# Side-chain replacements in a nanobody against Tdi1

The target was a T6SS immunity protein Tdi1 C-terminal domain-containing protein, possibly represented here by a single domain.

Target sequence: MQEPELDFQHVLEQWSPLISGPVKPIGMSAFGDIYFLRPDGTVHVLDVLEGAVRHVAESETAFGAYMNSQEWLDANLMPEVVWQLHRRGLVRSPGQVFGFAPHPAFVGKIAPETAMVLDAVVWHSICSQLVGPNANSQA

Starting nanobody: QVQLVESGGGLVQAGDSLRLSCAASGRTFDVAAMGWFRQAPGKERERVASIKLDNGRTDYADSVKGRFTISRDNAKRTLYLQMNTLKPEDTAVYYCAARVRGQWSYWGQGTQVTVSS

Co-folded model of the target and the binder:
């Protein structure tokens, strides 16, 4: 089994200086949100649509428990939206994510009819320029 | 999972000031931004001001720049809108809202602001 995409370093650098210090990526959502460990053992997420980092769990063990909770999955991974996109025939290959145009933070809603499949690197480049720490416009 | 309750609306005269408050409760840890919207009779709801919770960046509609100020007290989980130099065209129902993952998903009940000449 191959790791489907291993250039997390390149992706995270696009968000500089939003994430400081060493981090260990541990997963990516269908929409490009990156979950990572900090040295103190806490789990955080880079929310790609908001251009922000949020605390998720006190430890990797606690994060594992959340990943077994349907309530947490429903609240955090937008599985209903994924289901809708699959029904439209949108399929991601390794290294790809679902993105939206126009960007949801500027419209204020997730509109599944505007979704597309694109490389994770490309989506992160777009989002970091639009909503990241160095963005010129406000969402 | 997020509850928003506005207060502070009322009837005032043009030129007066008014401060709106919005108390937030529930699961607020994944809220990325908060904002104030307003809707006048017969008009579409419009964004008045917003603030990103991670860095404090604010944004304002052109019609209120220089007159309105959005702020937040993180400890009290309370959002404020200071409205100065009020005009009759500011008359509207004002709503507090919270944005999660690019979507304004949570809304308060609204508070009426009426500015008479």
């Amino acid at each position: 089994m191959q790791e489907p995409e291993l250039d997390f370093q390149h992706v995270l650098e696009q968000w500089s200086p939003l994430i400081s210090g060493p981090v260990k990526p541990i997963g990516m959502s269908a929409f490009g949100d990156i979950y990572f460990l900090r040295p103190d053992g806490t789990v955080h997420v880079l929310d790609v649509l908001e251009g922000a980092v949020r605390h998720v769990a006190e430890s990797e063990t606690a994060f594992g428990a959340y990943m077994n909770s349907q309530e947490w999955l429903d609240a955090n991974l937008m599985p209903e939206v994924v289901w809708q996109l699959h029904r439209r025939g949108l399929v991601r290959s390794p290294g790809q994510v679902f993105g939206f145009a126009p960007h949801p933070a500027f419209v204020g809603k997730i509109a599944p009819e505007t979704a597309m499949v694109l490389d994770a690197v490309v989506w992160h480049s777009i989002c970091s320029q639009l909503v990241g720490p160095n963005a010129n416009s406000q969402a | 999972q997020v509850q928003l309750v506005e207060s502070g609306g009322g009837l005032v005269q043009a030129g007066d000031s008014l401060r709106l408050s919005c108390a937030a409760s529930g699961r607020t840890f994944d809220v990325a931004a908060m904002g104030w919207f307003r809707q006048a009779p017969g008009k579409e709801r419009e964004r008045v001001a917003s603030i990103k919770l991670d860095n404090g960046r604010t944004d304002y509609a052109d019609s209120v720049k220089g007159r309105f100020t959005i702020s937040r007290d993180n400890a009290k989980r309370t959002l404020y809108l200071q409205m100065n130099t009020l005009k009759p065209e500011d008359t509207a129902v004002y709503y507090c809202a919270a944005r999660v993952r690019g979507q304004w998903s949570y809304w308060g009940q609204g508070t009426q602001v009426t500015v008479s000449s």

All structures were predicted, and every binding outcome was computed from them rather than measured. Numbering is sequential along each chain and follows no antibody scheme.

The site centred on target Glu50, which formed a salt bridge with binder Arg99 and hydrogen bonds with binder Lys52 and Gly102. The nanobody's CDR3 loop also lay along target Gly108 to Ile110, while CDR2 reached target Pro133 and CDR1 met target Glu71. Each mutant was compared with its parent, the best design up to that point.

## Arg57Phe

Versus the parent, Arg57Phe was predicted to bind far worse. Arg57 in CDR2 had donated a hydrogen bond to the backbone of target Pro133. A phenyl ring cannot do this, which may explain why the mutant could not be placed reliably.

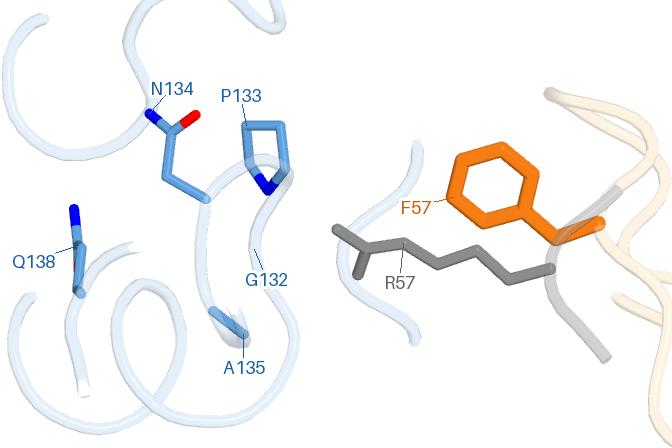
Arg57Phe, with the old side chain gray, the new one orange, and target residues including Pro133 and Gln138 blue. Throughout, dashed lines are the polar contacts of just the one model drawn; the text goes by what most predictions agree on, which may be fewer bonds.

## Asp54Ser and Gln103Glu

Together, Asp54Ser and Gln103Glu seemed to enhance predicted affinity. Ser54 lay more loosely against target Ala52. Glu103 kept the contacts with target Gly108 and Lys109 and the hydrogen bond to the Ile110 backbone, while binder Lys52 gained a bond to the backbone of target Val131. Neither replacement could be credited alone, and both were carried forward.

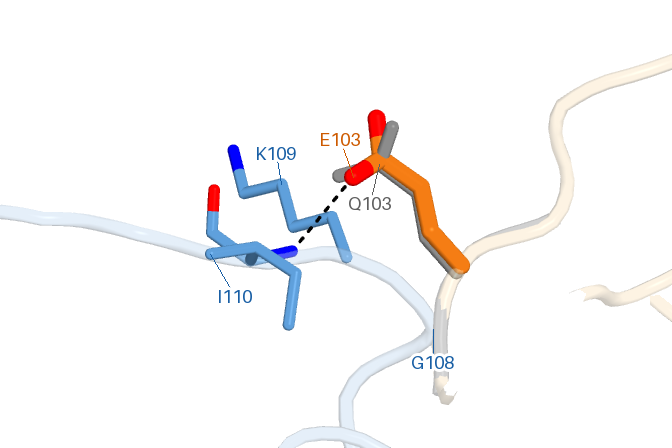
Gln103Glu beside target Gly108, Lys109 and Ile110.

## Lys52Val, Arg101Lys and Gly102Arg

Following Lys52Val, Arg101Lys and Gly102Arg, the target was expected to be bound far worse than by the parent. No dependable complex emerged. Valine could not reproduce the bonds from Lys52 to the target backbone at Glu50 and Val131, although either CDR3 replacement might also have been responsible.

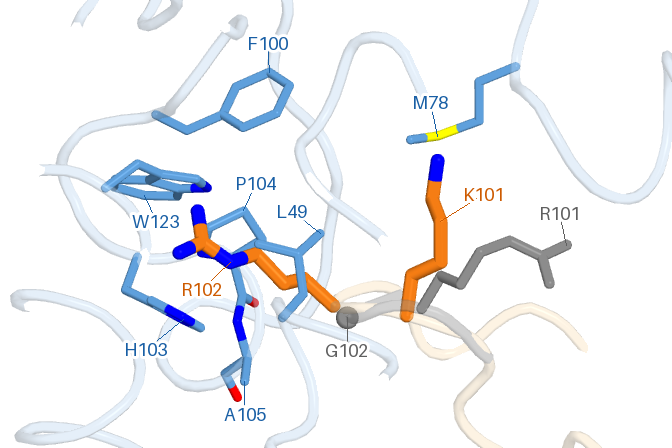
Arg101Lys and Gly102Arg laid onto the parent's pose, near target Leu49, Met78 and Pro104.

## Val100Gly, Gly102Phe and Glu103Ser

Compared with the parent, the mutant carrying Val100Gly, Gly102Phe and Glu103Ser was predicted to bind far worse. Val100 had only grazed the target, but Gly102 had hydrogen-bonded to target Glu50 and Lys109, and Glu103 had rested against Gly108 and Lys109. The new arrangement was too uncertain to reveal a cause.

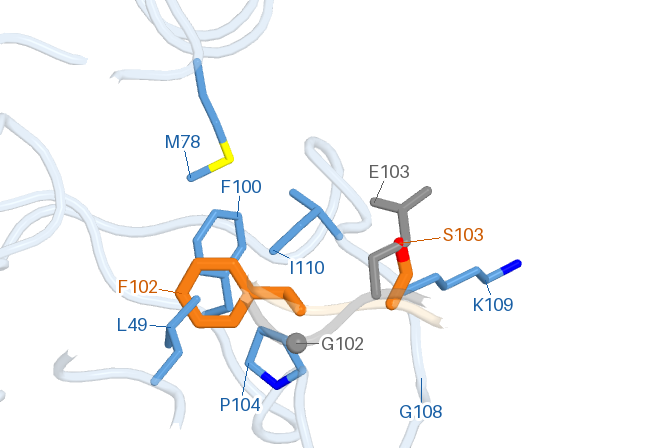
Gly102Phe and Glu103Ser laid onto the parent's pose, near target Leu49, Pro104 and Lys109.

## Arg27Lys, Phe29Asp and Arg101Asn

Arg27Lys, Phe29Asp and Arg101Asn appeared to diminish computed affinity greatly. In the parent, Arg27 and Phe29 had only brushed target Glu71 and Arg54, whereas Arg101 had bonded to the backbone of target Ala75. The shorter asparagine might have failed to reach that far, but no trustworthy model showed this.

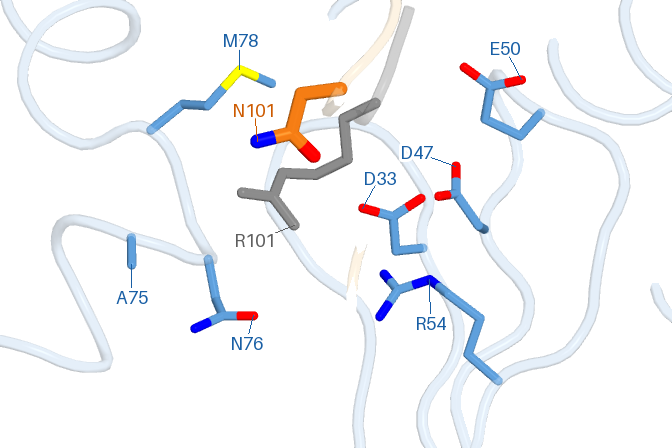
Arg101Asn laid onto the parent's pose, near target Glu50, Ala75 and Met78.

## Gly102Gln

After Gly102Gln, the target was expected to be bound better than by the parent. Glutamine kept the hydrogen bond from its backbone to target Glu50, though the backbone pairing with target Lys109 disappeared. Its side chain settled against target Leu49, Glu50, Pro104 and Ala105, and bonded to Glu50 and the Leu49 backbone. It probably helped by filling space that glycine had left empty while satisfying the polar groups there.

Binder Arg101 also gained contacts with target Glu50 and Met78 and no longer lay near the like charge of target Arg54. These gains apparently outweighed the lost bonds from binder Arg99 and Glu103 to the target backbone at Ala105 and Ile110. The replacement was retained.

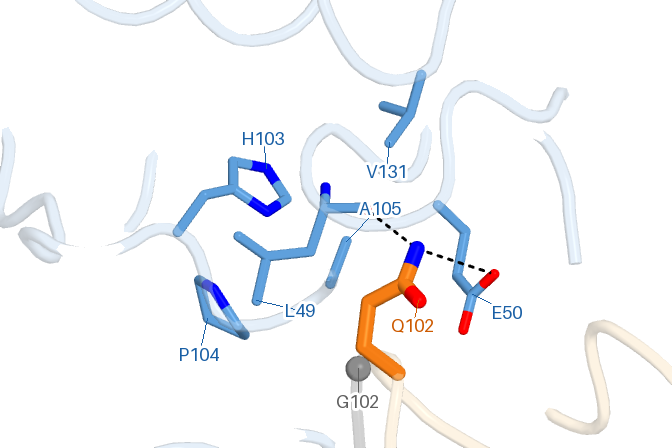
Gly102Gln among target Leu49, Glu50, Pro104 and Ala105.

## Asp30Ser, Asn55Leu and Glu103Arg

Relative to the parent, Asp30Ser, Asn55Leu and Glu103Arg gave far worse predicted binding. Ser30 remained peripheral and Leu55 found a new contact with target Leu18, but Arg103 lost target Gly108, and binder Arg99 lost a bond to the backbone of target Ala139. Reversing the charge beside target Lys109 was a plausible penalty, though it was not tested alone.

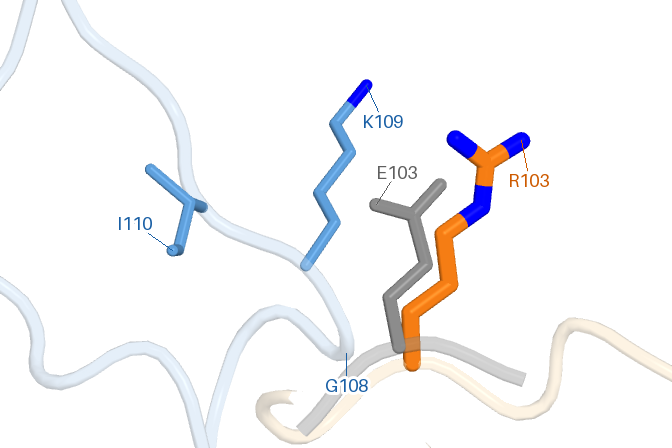
Glu103Arg beside target Gly108, Lys109 and Ile110.

## Arg57Gln, Asp59Leu and Arg101Ser

Arg57Gln, Asp59Leu and Arg101Ser seemed to reduce modelled affinity sharply, leaving no convincing complex. Arg57 and Asp59 had made only glancing contacts around target Gln138 in this parent. Arg101 had spanned target Ala75, Met78 and Ile110, so shortening it to serine was a likely contributor.

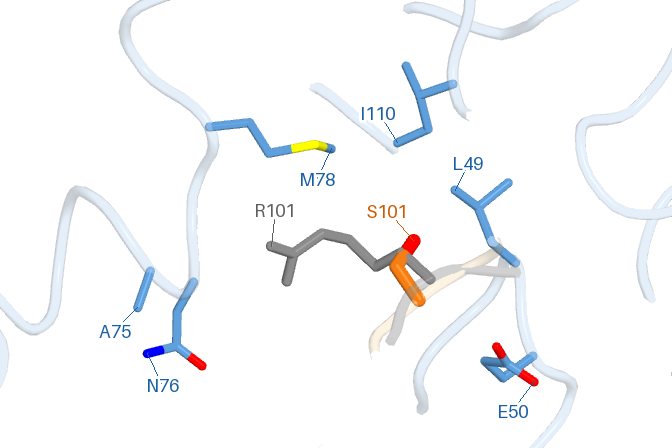
Arg101Ser laid onto the parent's pose, near target Ala75, Met78 and Ile110.

## Ala32Tyr, Lys52Tyr and Arg57His

With Ala32Tyr, Lys52Tyr and Arg57His, the target was predicted to be held far more weakly than by the parent. Ala32 had sat against target Glu50, and Lys52 had bonded to the target backbone at Glu50, Gly51 and Val131. Aromatic rings may have crowded this region, but the mutant's orientation remained unresolved.

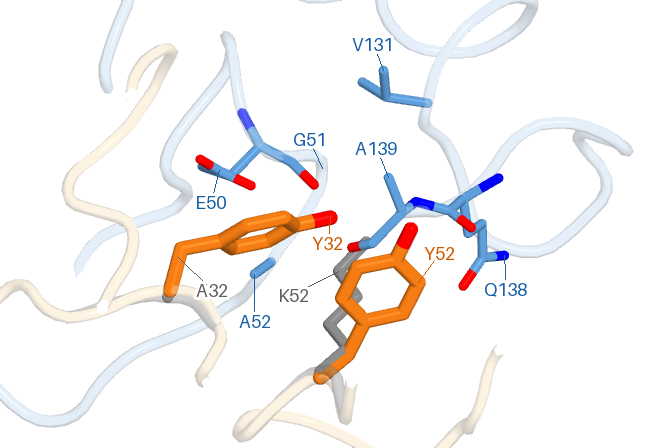
Ala32Tyr and Lys52Tyr laid onto the parent's pose, near target Glu50, Gly51 and Val131.

## Arg101Phe

Versus the parent, Arg101Phe was computed to bind far worse, with no reliable placement. Here position 101 alone was responsible. Phenylalanine offered nonpolar surface for target Met78 and Ile110 but no side-chain donor for the Ala75 backbone, suggesting that arginine's polar tip or flexibility mattered.

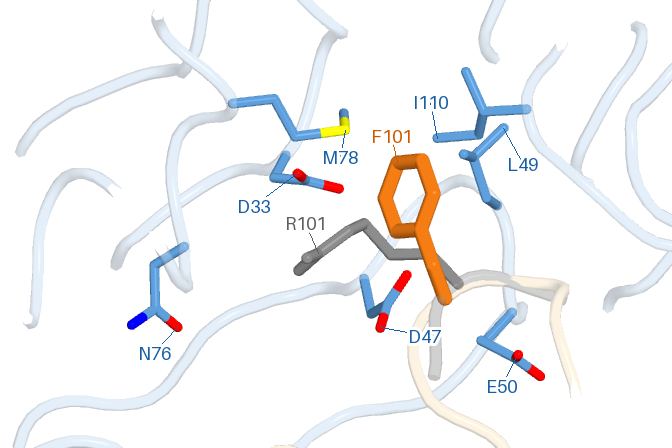
Arg101Phe laid onto the parent's pose, near target Glu50, Met78 and Ile110.

## Arg101Met and Glu103Gln

Arg101Met with Glu103Gln appeared to lower predicted affinity severely, and the complex was poorly defined. Methionine is flexible but cannot replace arginine's hydrogen bond to target Ala75, so flexibility alone was probably insufficient. Removing the negative charge beside target Lys109 may have added to the loss.

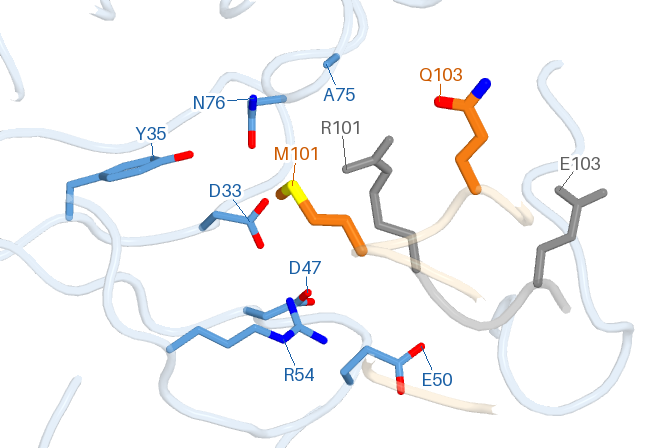
Arg101Met and Glu103Gln, with target residues including Asp47, Glu50 and Ala75.

## Lys52Arg and Glu103Gln

Following Lys52Arg and Glu103Gln, the target was expected to be bound worse than by the parent. Arg52 kept the bonds to the target backbone at Glu50 and Gly51 but lost Val131, perhaps because lysine's compact amino group fitted better between these carbonyls. Gln103 regained the bond to target Ile110 but left Gly108. Binder Arg101 also lost target Ile110 and again approached target Arg54, so the cause remained ambiguous.

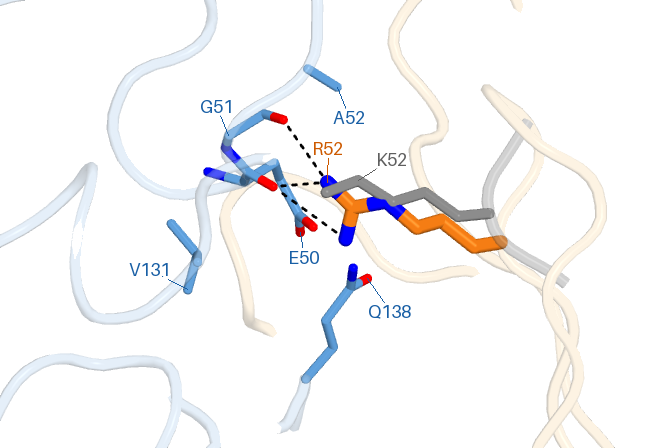
Lys52Arg beside target Glu50, Gly51 and Val131.

## Asp30Glu, Asp59Met and Val100Arg

Compared with the parent, the mutant carrying Asp30Glu, Asp59Met and Val100Arg was predicted to bind better. Glu30 and Met59 stayed at the fringe of the interface. Whereas Val100 had skimmed target Glu50, Arg100 bonded to the backbone of target Ala75, despite the nearby positive charge of target Arg54. Binder framework residue Arg47 also gained a bond to the backbone of target Ala139. These bonds plausibly explained the gain, and all three replacements were kept.

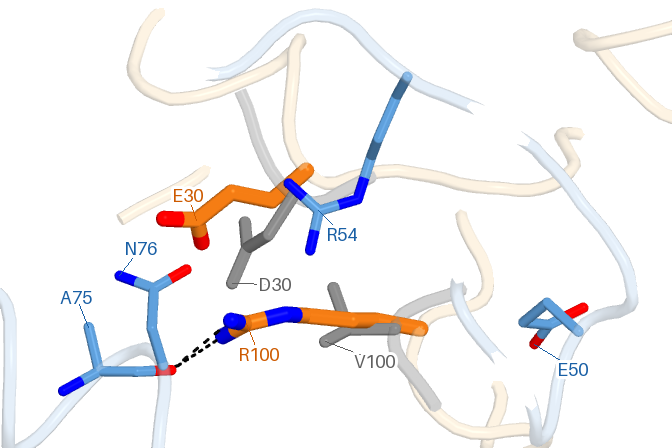
Val100Arg and Asp30Glu near target Glu50, Arg54, Ala75 and Asn76.

## Arg57Lys and Arg100Val

Arg57Lys and Arg100Val seemed to diminish computed affinity. Arg57 had hydrogen-bonded to target Pro133 and Gln138, whereas lysine, despite its equal charge, made only faint contacts. Val100 gave up the bond to target Ala75, and binder Lys52 lost its bond to target Val131. Either replacement could have contributed.

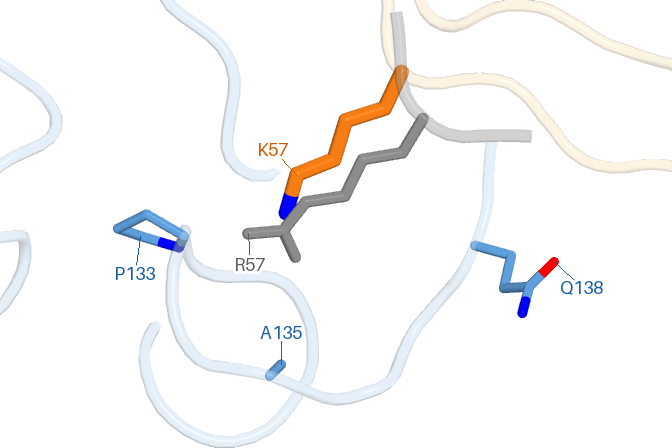
Arg57Lys beside target Pro133, Ala135 and Gln138.

## Arg101His

After Arg101His, the target was expected to be bound less well than by the parent. Histidine stayed against target Met78 but lost contact with Ile110 and the hydrogen bonds to Glu50 and Ala75, probably for lack of reach. A new bond from binder Arg100 to target Asn76 apparently did not compensate.

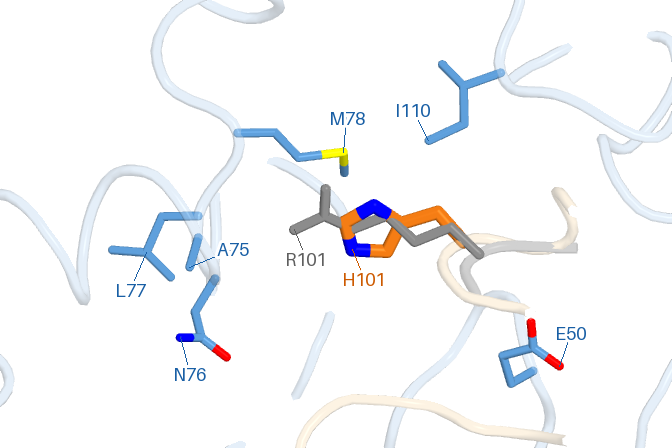
Arg101His near target Ala75, Asn76, Met78 and Ile110.

## The resulting design and the target's preferences

The best design carried Asp30Glu, Asp54Ser, Asp59Met, Val100Arg, Gly102Gln and Gln103Glu. It had a confidently modelled interface and was predicted to bind far better than the starting nanobody.

Final sequence: QVQLVESGGGLVQAGDSLRLSCAASGRTFEVAAMGWFRQAPGKERERVASIKLSNGRTMYADSVKGRFTISRDNAKRTLYLQMNTLKPEDTAVYYCAARRRQEWSYWGQGTQVTVSS

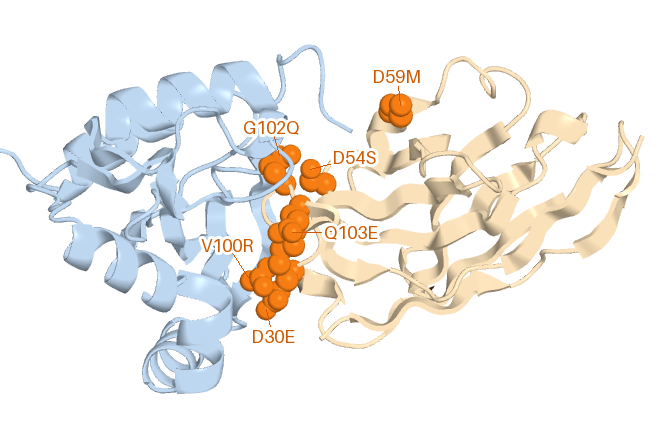
The final complex, with the target pale blue, the binder pale orange, and side chains that differ from the start as orange spheres.

The predictions favored long side chains that donate hydrogen bonds to the target's exposed backbone. Single replacements gave the clearest support for binder Arg57 at target Pro133, Arg101 at target Ala75, and Gln102 at target Leu49 and Glu50. Combined replacements suggested keeping lysine at binder position 52, arginine at 100, and glutamate at 103 beside target Lys109. Binder Ala32 and the salt-bridging Arg99 completed the setting around target Glu50, though neither was tested alone.

The predictions disfavored phenylalanine at binder position 57 and every alternative tried at 101. With less certainty, they also argued against tyrosine at 32 or 52, arginine or phenylalanine at 102, and a positive charge at 103. Mutants that exchanged lysine and arginine all fared worse, albeit alongside other replacements, hinting that this target was sensitive to the reach and shape of a donor as well as its charge.